Target, AMP-dependent synthetase/ligase domain-containing protein from Verrucomicrobiota: MFHRLGDTGYLDADGRLWFCGRKAERVETADGPLYTEQVEPIFNTHADVRRCALIGLGERGRQRPAIVVEPTSWDFVTSSADCRRFARELREIAKRFPHTSGIMLFYFREKFPVDVRHNAKIHRLTLTRWAAEGATGYESDPKR
Starting binder, a 64-residue minibinder: GFSEKDLKELEPQKEAIEIMFELKEKGKKEKARSLFLSIKSYLKTQNKELGEKFFEAFKDIFFQ

Folding the sequences together gives this model.
């Protein structure tokens, strides 16, 4: 059970403090920072997204933002064509808001790594390494 | 309430706000709450007073 403590976090029933969208979790792009708490809920509005994580690839201050998606069913991402279609749908959502409009790169993963010590919080560093080390990304609406 | 200036500043988030209420009506409480907090956080980045006003106007709908 979590209790709200203003804008910075929640206190659970065991007295542990949890942050609502950790302050330090951001992607530092050339166009400025993107924050997980502002970005991820936008993509969670897609019916086939169970949850997602904002990650940054490359060097700080010039990171390329990407969204890793855990779909509600793996059936939606069984082929490259399915993934490209899903990425196009996510790109259409991204284009509609000022703070997400630069996000064009999407990854799909059946199961997110979570930190069980922190109430199953998404382990974004693991997702970032996984993406950087050879996962297939799907870029939708690339610069032509 | 929201002034005309406030409404102009909210306009880029109009569709997100509509989706937020739609998710609430469909019983998607966690997604609705997450979107509500996302909109608040973004608005506070742009205009702190507007973000706080947005939160106060709707918090009871999404945190009950």
């Amino acid at each position: 059970m979590f209790h709200r403590l203003g804008d910075t976090g929640y206190l659970d029933a065991d007295g542990r403090l949890w942050f609502c969208g950790r302050k330090a979790e951001r992607v530092e792009t050339a166009d400025g920072p993107l924050y997980t708490e502002q970005v991820e809920p936008i993509f969670n509005t897609h019916a086939d997204v169970r949850r997602c994580a904002l990650i940054g690839l490359g060097e700080r201050g010039r990171q390329r933002p990407a969204i890793v998606v855990e779909p509600t069913s793996w059936d939606f991402v069984t082929s490259s064509a399915d993934c490209r279609r899903f990425a196009r749908e996510l790109r259409e959502i991204a284009k509609r808001f000022p703070h997400t409009s630069g996000i064009m790169l999407f990854y799909f993963r059946e199961k997110f790594p979570v930190d069980v010590r922190h109430n199953a919080k998404i382990h974004r560093l693991t997702l970032t390494r996984w993406a950087a080390e050879g996962a297939t990304g799907y870029e939708s609406d690339p610069k032509r | 309430g929201f002034s005309e200036k406030d409404l102009k500043e909210l306009e880029p988030q109009k569709e997100a706000i509509e989706i937020m209420f739609e998710l609430k009506e469909k019983g998607k409480k966690e997604k609705a709450r997450s979107l509500f907090l996302s909109i608040k956080s973004y608005l506070k980045t742009q205009n702190k007073e507007l973000g706080e006003k947005f939160f106060e106007a709707f918090k009871d709908i999404f945190f009950q």

Every structure and every binding outcome below is a model's calculation, not a laboratory measurement, so whether any of these designs really binds is unknown.

## Round 1: positions 12, 19 and 35

Q: Three changes are made together in the starting binder: proline 12 to lysine and isoleucine 19 to tyrosine in helix 1, and leucine 35 to glutamine in helix 2. What happens to predicted affinity?

A: Predicted affinity is lower, and the starting binder remains the best design so far. The model cannot place either version on the target with any certainty, so there are no trustworthy contacts to compare. What can be described is the chemistry: a rigid ring becomes a flexible positive chain, a branched aliphatic side chain becomes a larger aromatic one, and a greasy side chain becomes a polar one. Which of these matters, if any one does, cannot be told.

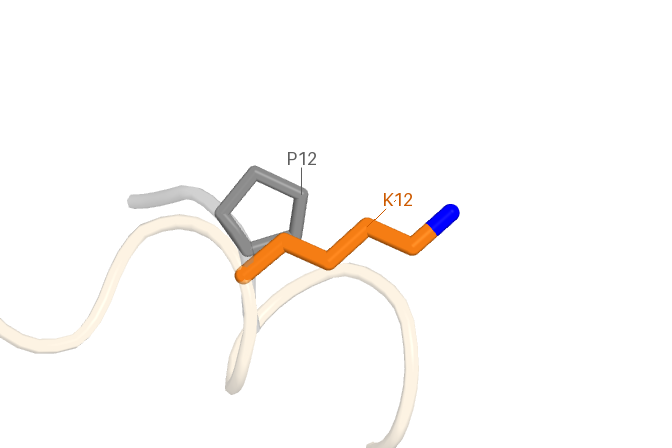
Proline 12 to lysine, with the old binder laid onto the new pose: the old side chain is gray, the new one orange and the target blue, though no target residue is close enough to be drawn. Only one of the repeated predictions is pictured each time, with dashes for its possible hydrogen bonds; the text goes by what most predictions agree on, which may be fewer bonds.

## Round 2: positions 15 and 16

Q: Two neighbors in helix 1 of the binder change: glutamic acid 15 to asparagine and alanine 16 to tyrosine. Is the result an improvement?

A: No; predicted affinity is lower, and the starting binder is kept. Asparagine removes a negative charge, while tyrosine puts a large ring where there was a single methyl group. Neither version has a dependable placement on the target, so the contacts cannot explain the drop or divide it between the two changes.

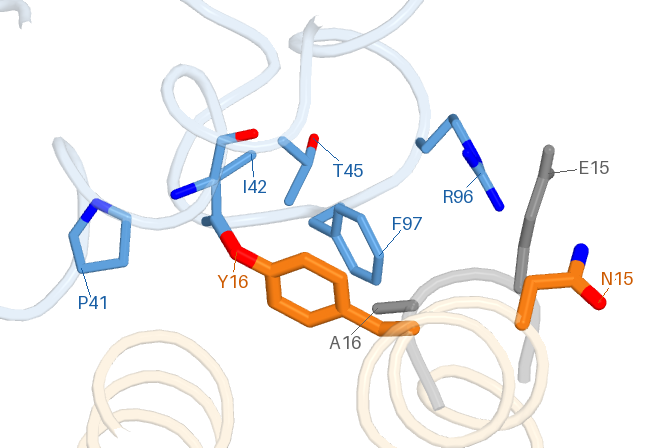
Alanine 16 to tyrosine and glutamic acid 15 to asparagine, with the target's Pro41, Ile42, Thr45, Arg96 and Phe97.

## Round 3: position 13

Q: A single change, glutamine 13 to methionine, swaps a polar side chain in helix 1 for a flexible, greasy one of similar length. What does it do?

A: Predicted affinity is much higher, and Met13 is carried forward in the best design so far. The model now settles on a placement, with Met13 resting against the target's Phe97 and His99. A reasonable inference is that a greasy side chain suits these two aromatic residues better than a polar amide does. Because this change is made alone, the gain belongs to it.

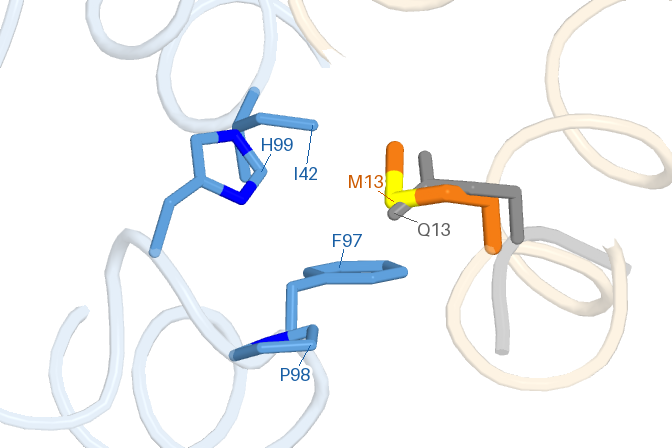
Glutamine 13 to methionine, with the target's Ile42, Phe97, Pro98 and His99.

## Round 4: positions 15, 35 and 42

Q: With Met13 in place, glutamic acid 15 becomes asparagine in helix 1, while leucine 35 becomes methionine and tyrosine 42 becomes aspartic acid in helix 2. Does the design tolerate this?

A: Much lower predicted affinity is the outcome, so all three changes are dropped. Beforehand, Glu15 forms a salt bridge with the target's Arg96 and lies against Phe97; Leu35 touches Thr45; and Tyr42 covers Gln38, Pro98 and His99. Afterward the binder's placement is uncertain. Losing the charge at 15 and the aromatic ring at 42 probably both hurt, but the three effects cannot be separated.

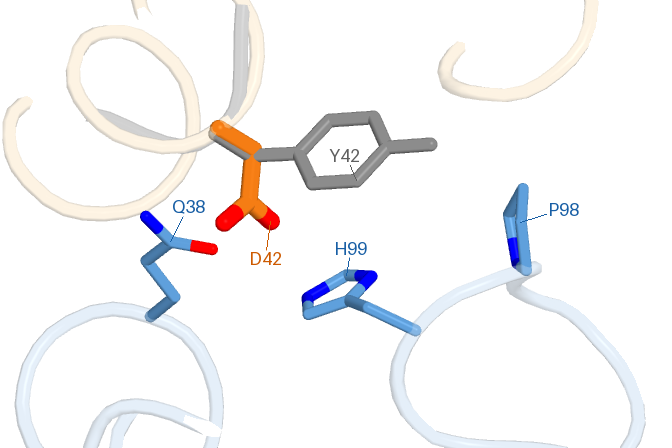
Tyrosine 42 to aspartic acid, the variant laid onto the earlier design's pose, with the target's Gln38, Pro98 and His99.

## Round 5: positions 34 and 38

Q: Two serines in helix 2 grow larger: serine 34 to tryptophan and serine 38 to glutamic acid. How does the binder fare?

A: Its predicted affinity is much lower, and the best design so far keeps both serines. Ser34 only grazes the target's Pro41. Ser38 does more: its side chain hydrogen-bonds to the backbone of the target's Gln38, and it sits against Gln38 and Pro41. With the larger side chains, the model loses its hold on the placement. Crowding is the likely reason, since both replacements are far bulkier than serine, though the pair is tested only together.

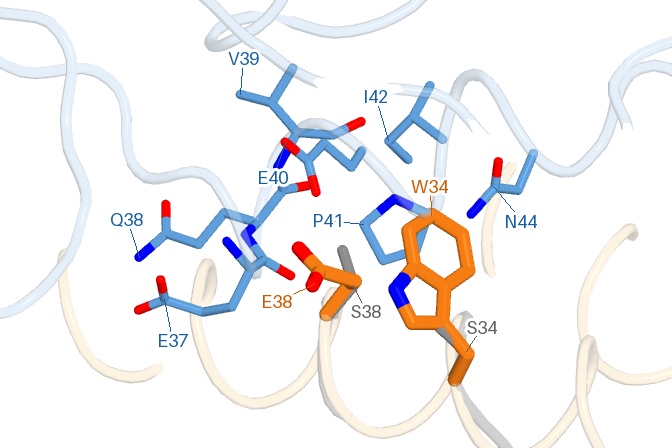
Serine 38 to glutamic acid and serine 34 to tryptophan, the variant laid onto the earlier design's pose, with the target's Glu37, Gln38, Val39, Glu40, Pro41, Ile42 and Asn44.

## Round 6: position 15

Q: Glutamic acid 15 to aspartic acid is tried alone. The negative charge stays, but the side chain is shorter by one carbon. Does that matter?

A: Predicted affinity is essentially unchanged, and the best design so far still carries Glu15. Asp15 keeps its contact with the target's Phe97, but the salt bridge that Glu15 makes with Arg96 no longer appears. That loss carries no visible penalty, perhaps because the negative charge remains near the positive arginine.

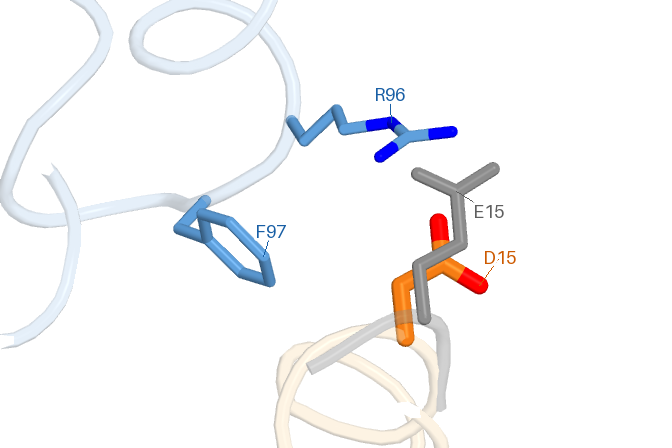
Glutamic acid 15 to aspartic acid, with the target's Arg96 and Phe97.

## Round 7: positions 15, 18 and 38

Q: Aspartic acid at 15 returns, now joined by glutamic acid 18 to lysine, also in helix 1, and serine 38 to alanine in helix 2. What does the combination do?

A: The combination gives higher predicted affinity, so Asp15, Lys18 and Ala38 all join Met13 in the best design so far. This time Asp15 does form the salt bridge with the target's Arg96, and it rests on both Arg96 and Phe97. Position 18 has no lasting contact with the target before or after. Ala38 gives up serine's hydrogen bond but still lies against Gln38 and Pro41, and the binder's Ser34 now sits more firmly on Pro41. Since aspartic acid alone changes nothing, the gain seems to need Lys18, Ala38 or the combination; the round cannot say which.

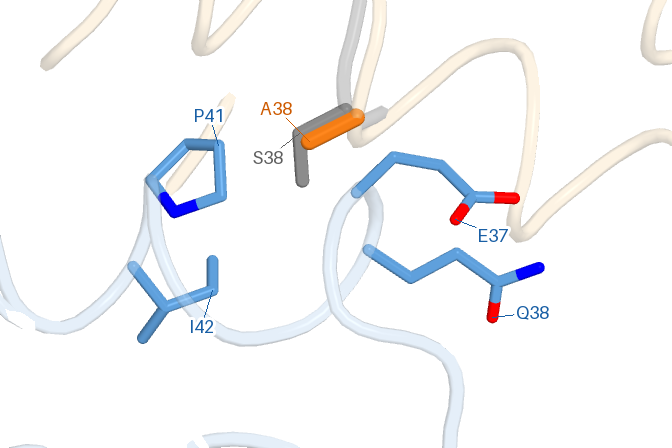
Serine 38 to alanine, with the target's Glu37, Gln38, Pro41 and Ile42.

## Round 8: positions 13, 31 and 38

Q: Methionine 13 becomes isoleucine in helix 1, while lysine 31 becomes glutamic acid and alanine 38 becomes valine in helix 2. Is anything gained?

A: Nothing is; predicted affinity is much lower and none of the three is kept. In the best design so far, Met13 touches the target's Phe97 and His99, the Lys31 side chain hydrogen-bonds to the backbone of Asn44, and Ala38 lies on Gln38 and Pro41. The variant has no reliable placement. Reversing the charge at position 31 is a plausible cause, but the other two changes could share the blame.

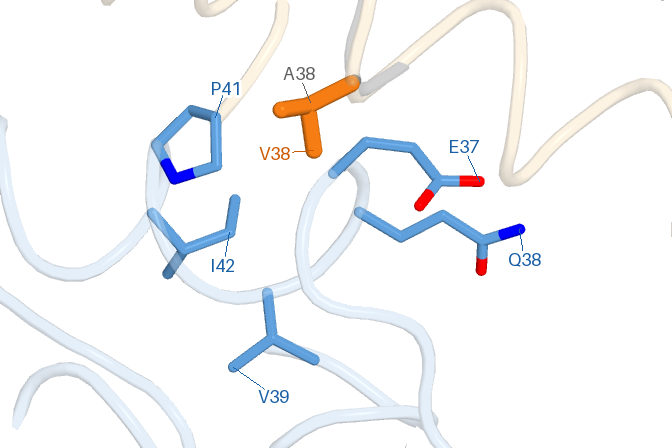
Alanine 38 to valine, the variant laid onto the earlier design's pose, with the target's Glu37, Gln38, Val39, Pro41 and Ile42.

## Round 9: positions 15, 38 and 42

Q: Three changes make the binder greasier: aspartic acid 15 to isoleucine, alanine 38 to phenylalanine and tyrosine 42 to phenylalanine. Does extra greasiness help?

A: It does not here: predicted affinity is much lower, and the best design so far stands. Asp15 had its salt bridge with the target's Arg96, Ala38 its snug fit on Gln38 and Pro41, and Tyr42 its contacts with Gln38, Pro98 and His99. None of these can be confirmed in the variant. Isoleucine cannot offer Arg96 a negative charge, which probably contributes. Tyrosine to phenylalanine removes only a hydroxyl group, and its own effect stays hidden.

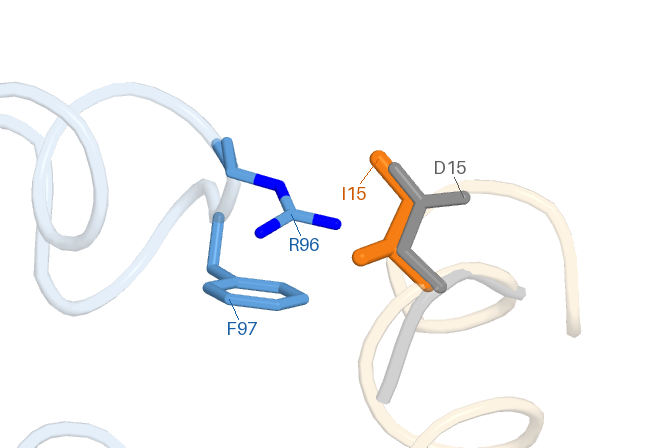
Aspartic acid 15 to isoleucine, the variant laid onto the earlier design's pose, with the target's Arg96 and Phe97.

## Round 10: position 31

Q: Lysine 31 to tryptophan is made alone in helix 2, trading a long, charged chain for a broad aromatic one. What follows?

A: Predicted affinity is much lower, so Lys31 stays. Its side chain reaches the backbone of the target's Asn44 with a hydrogen bond, and the tryptophan variant has no placement the model trusts. The slim, charged lysine probably suits this spot better than a bulky ring. With only one change made, the loss can be assigned to position 31.

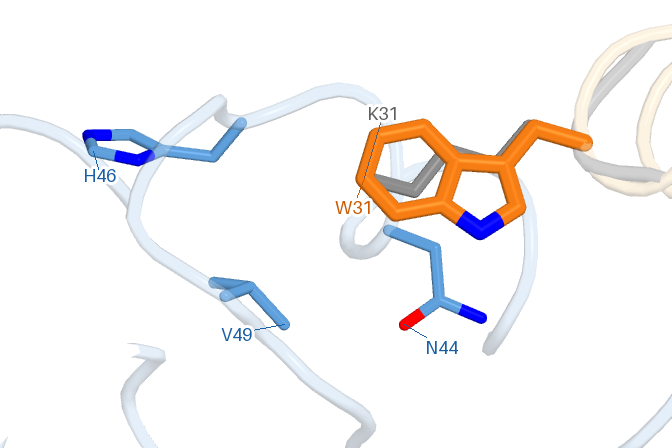
Lysine 31 to tryptophan, the variant laid onto the earlier design's pose, with the target's Asn44, His46 and Val49.

## Round 11: positions 16, 19 and 41

Q: In helix 1, alanine 16 becomes tyrosine and isoleucine 19 becomes asparagine; in helix 2, serine 41 becomes leucine. How does the trio perform?

A: Poorly, with much lower predicted affinity, and the best design so far is unchanged. Ala16 rests on the target's Phe97 and Ile19 on Thr45. Ser41 hydrogen-bonds to Gln38 through both its side chain and its backbone, and touches it as well. Leucine has no polar group in its side chain to replace serine's bond, which may be part of the loss. The uncertain placement of the variant leaves the three shares unknown.

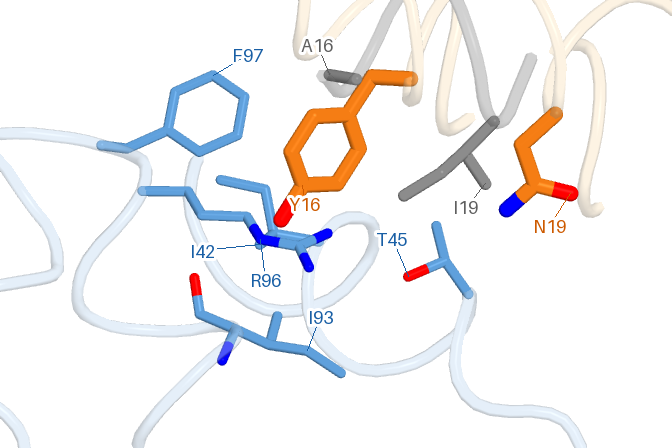
Alanine 16 to tyrosine and isoleucine 19 to asparagine, with the target's Ile42, Thr45, Ile93, Arg96 and Phe97.

## Round 12: positions 35 and 38

Q: Leucine 35 shrinks to serine while alanine 38 grows to valine, both in helix 2. Do the two balance out?

A: They do not; predicted affinity is much lower and both are discarded. Leu35 lies against the target's Pro41, and Ala38 against Pro41 and Gln38. Serine is smaller and polar, so it probably covers the proline less well, but valine's added bulk is an equally open explanation. The variant's position on the target is unclear.

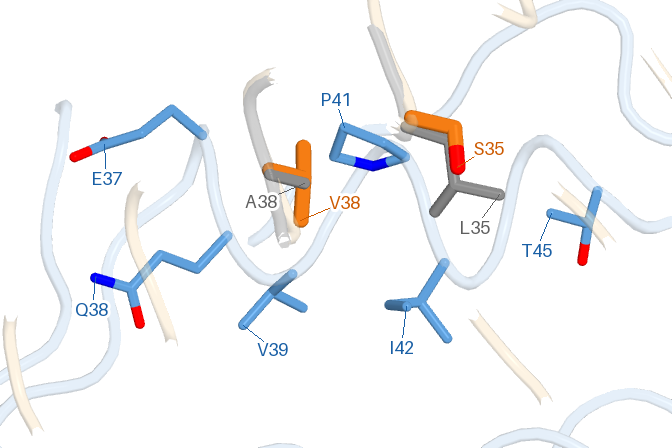
Alanine 38 to valine and leucine 35 to serine, the variant laid onto the earlier design's pose, with the target's Glu37, Gln38, Val39, Pro41, Ile42 and Thr45.

## Round 13: positions 29 and 38

Q: Lysine 29 to isoleucine and alanine 38 to glycine are made together in helix 2. The second removes the side chain altogether. What is the effect?

A: Predicted affinity is higher, and Ile29 and Gly38 enter the best design so far. Position 29 has no lasting contact with the target in either version. Gly38 makes only slight contact with the target's Glu37 and Gln38, less than alanine made. The binder shifts on the surface, however, and the Lys31 side chain gains a hydrogen bond to the backbone of Val49. Removing bulk at 38 may permit that shift, but the contribution of Ile29 is not isolated.

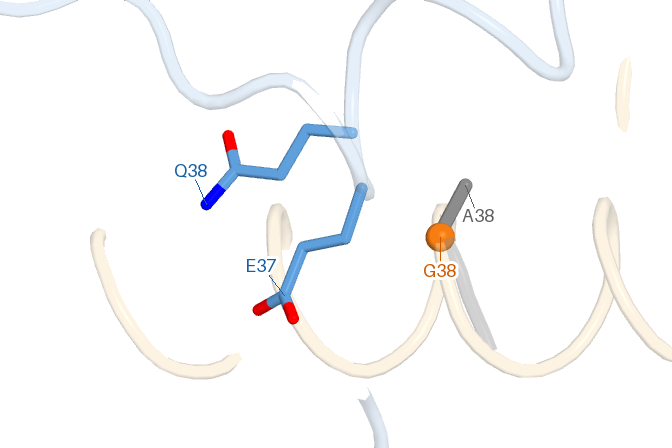
Alanine 38 to glycine, with the old binder laid onto the new pose and the target's Glu37 and Gln38.

## Round 14: positions 12, 35 and 41

Q: Proline 12 to methionine in helix 1 is combined with leucine 35 to methionine and serine 41 to tyrosine in helix 2. Does the design hold up?

A: Predicted affinity is much lower, so the earlier residues remain. Pro12 sits against the target's Pro98 and Leu35 against Pro41. Ser41 hydrogen-bonds to Glu37 and Gln38, touches both, and adds a backbone hydrogen bond to Gln38. Tyrosine is much larger than serine and may not fit so close to these residues. The variant lacks a clear placement, and the methionines may matter too.

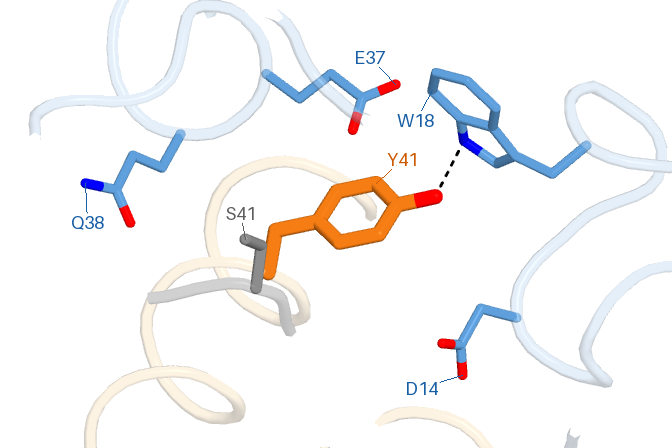
Serine 41 to tyrosine, with the target's Asp14, Trp18, Glu37 and Gln38.

## Round 15: positions 15, 34 and 42

Q: Aspartic acid 15 becomes leucine in helix 1, while serine 34 and tyrosine 42 both become glutamine in helix 2. What is the outcome?

A: Once more, predicted affinity is much lower, and the best design so far is retained. Asp15 pairs with the target's Arg96 and touches Phe97; Ser34 brushes Glu37 and Pro41; Tyr42 covers Gln38, Pro98 and His99. Leucine loses the charge and glutamine loses the ring, both likely costs, though the model's uncertainty about the placement prevents a finer account.

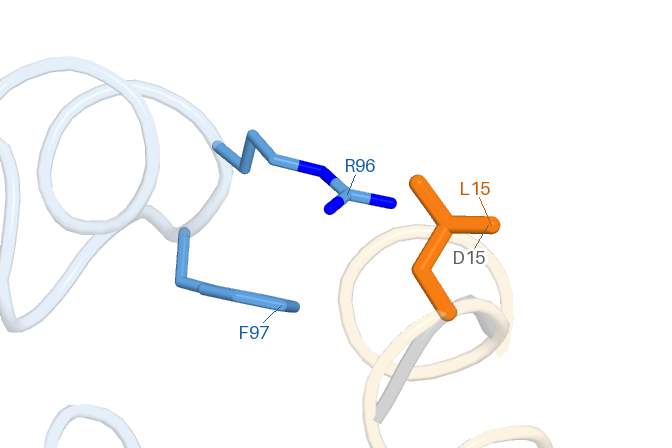
Aspartic acid 15 to leucine, the variant laid onto the earlier design's pose, with the target's Arg96 and Phe97.

## Round 16: position 13

Q: Methionine 13 to phenylalanine, alone, replaces a flexible greasy chain with a rigid aromatic ring. Is the ring a better partner for this aromatic patch?

A: Predicted affinity is much lower, and Met13 is kept. The contacts alone would not suggest it: Phe13 touches the target's Phe97 and His99, as methionine does, and Pro98 as well. But the binder shifts, and Asp15 loses its contact with Phe97. The stiffer, bulkier ring may force that shift, so more contact at one position need not mean a better interface.

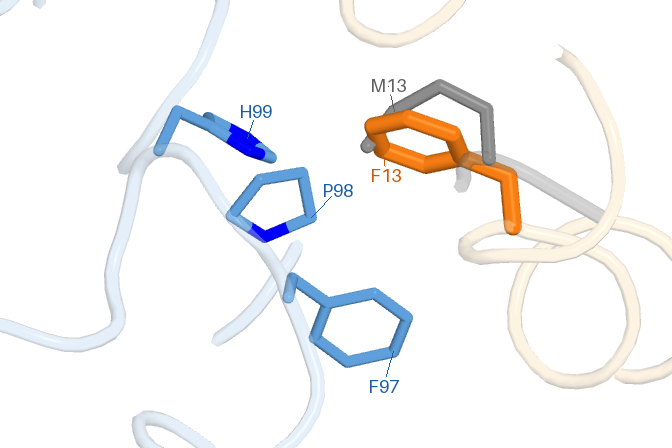
Methionine 13 to phenylalanine, with the target's Phe97, Pro98 and His99.

## Round 17: positions 35, 63 and 64

Q: Leucine 35 to tyrosine in helix 2 is joined by two changes in the binder's C-terminal loop, phenylalanine 63 to tyrosine and glutamine 64 to glycine. How does this compare?

A: Predicted affinity is much lower, and the changes are not kept. Leu35 rests on the target's Pro41, whereas positions 63 and 64 have no lasting contact to lose. The larger, partly polar tyrosine at 35 is therefore the likelier source of trouble, but the variant's placement is uncertain and the three changes are not tested apart.

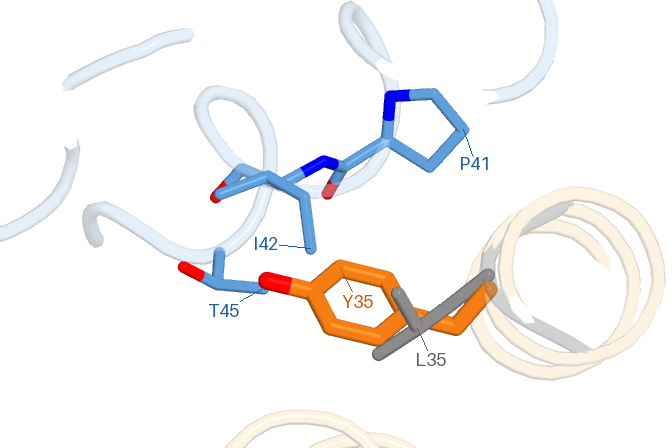
Leucine 35 to tyrosine, the variant laid onto the earlier design's pose, with the target's Pro41, Ile42 and Thr45.

## The overall best

The best design overall comes from round 13. It differs from the start by Met13, Asp15, Lys18, Ile29 and Gly38, and its predicted affinity is much higher.

Final binder: GFSEKDLKELEPMKDAIKIMFELKEKGKIEKARSLFLGIKSYLKTQNKELGEKFFEAFKDIFFQ

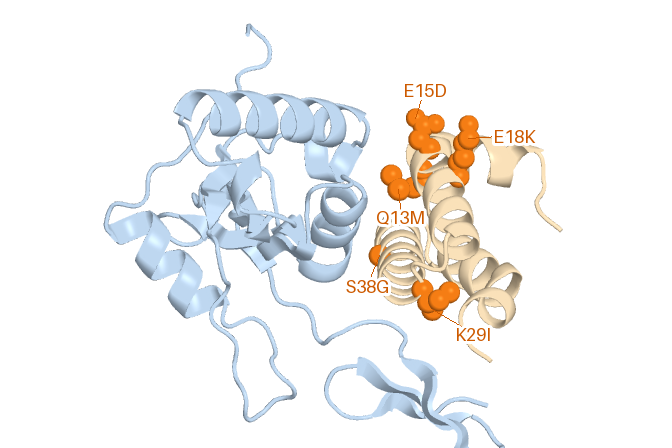
The whole final complex, with the target pale blue, the binder pale orange and the side chains that differ from the start shown as orange spheres.

## What this target wants from a binder

The predictions favor two binder helices that share the work. In helix 1, position 13 is the clearest lesson: a flexible, greasy methionine against the target's Phe97 and His99 is favored over glutamine and phenylalanine, each compared singly. Position 15 favors a negative charge near Arg96. Aspartic and glutamic acid score alike there, while asparagine, isoleucine and leucine appear only in losing combinations. Pro12, Ala16 and Ile19 touch Pro98, Phe97 and Thr45, and no combination that replaces them does better.

In helix 2, lysine is favored at 31, where it reaches the backbone of Asn44 and Val49; tryptophan alone is costly. Position 38 appears to want very little side chain: alanine and glycine occur in gains, and glutamic acid, valine and phenylalanine in losses, always alongside other changes. Leu35 against Pro41, Ser41 beside Glu37 and Gln38, and Tyr42 over Gln38, Pro98 and His99 also look worth keeping, though their replacements are never tested alone.

What the predictions advise against is bulk where the helix runs close to the target, loss of charge facing Arg96, and the assumption that a larger greasy or aromatic side chain must help.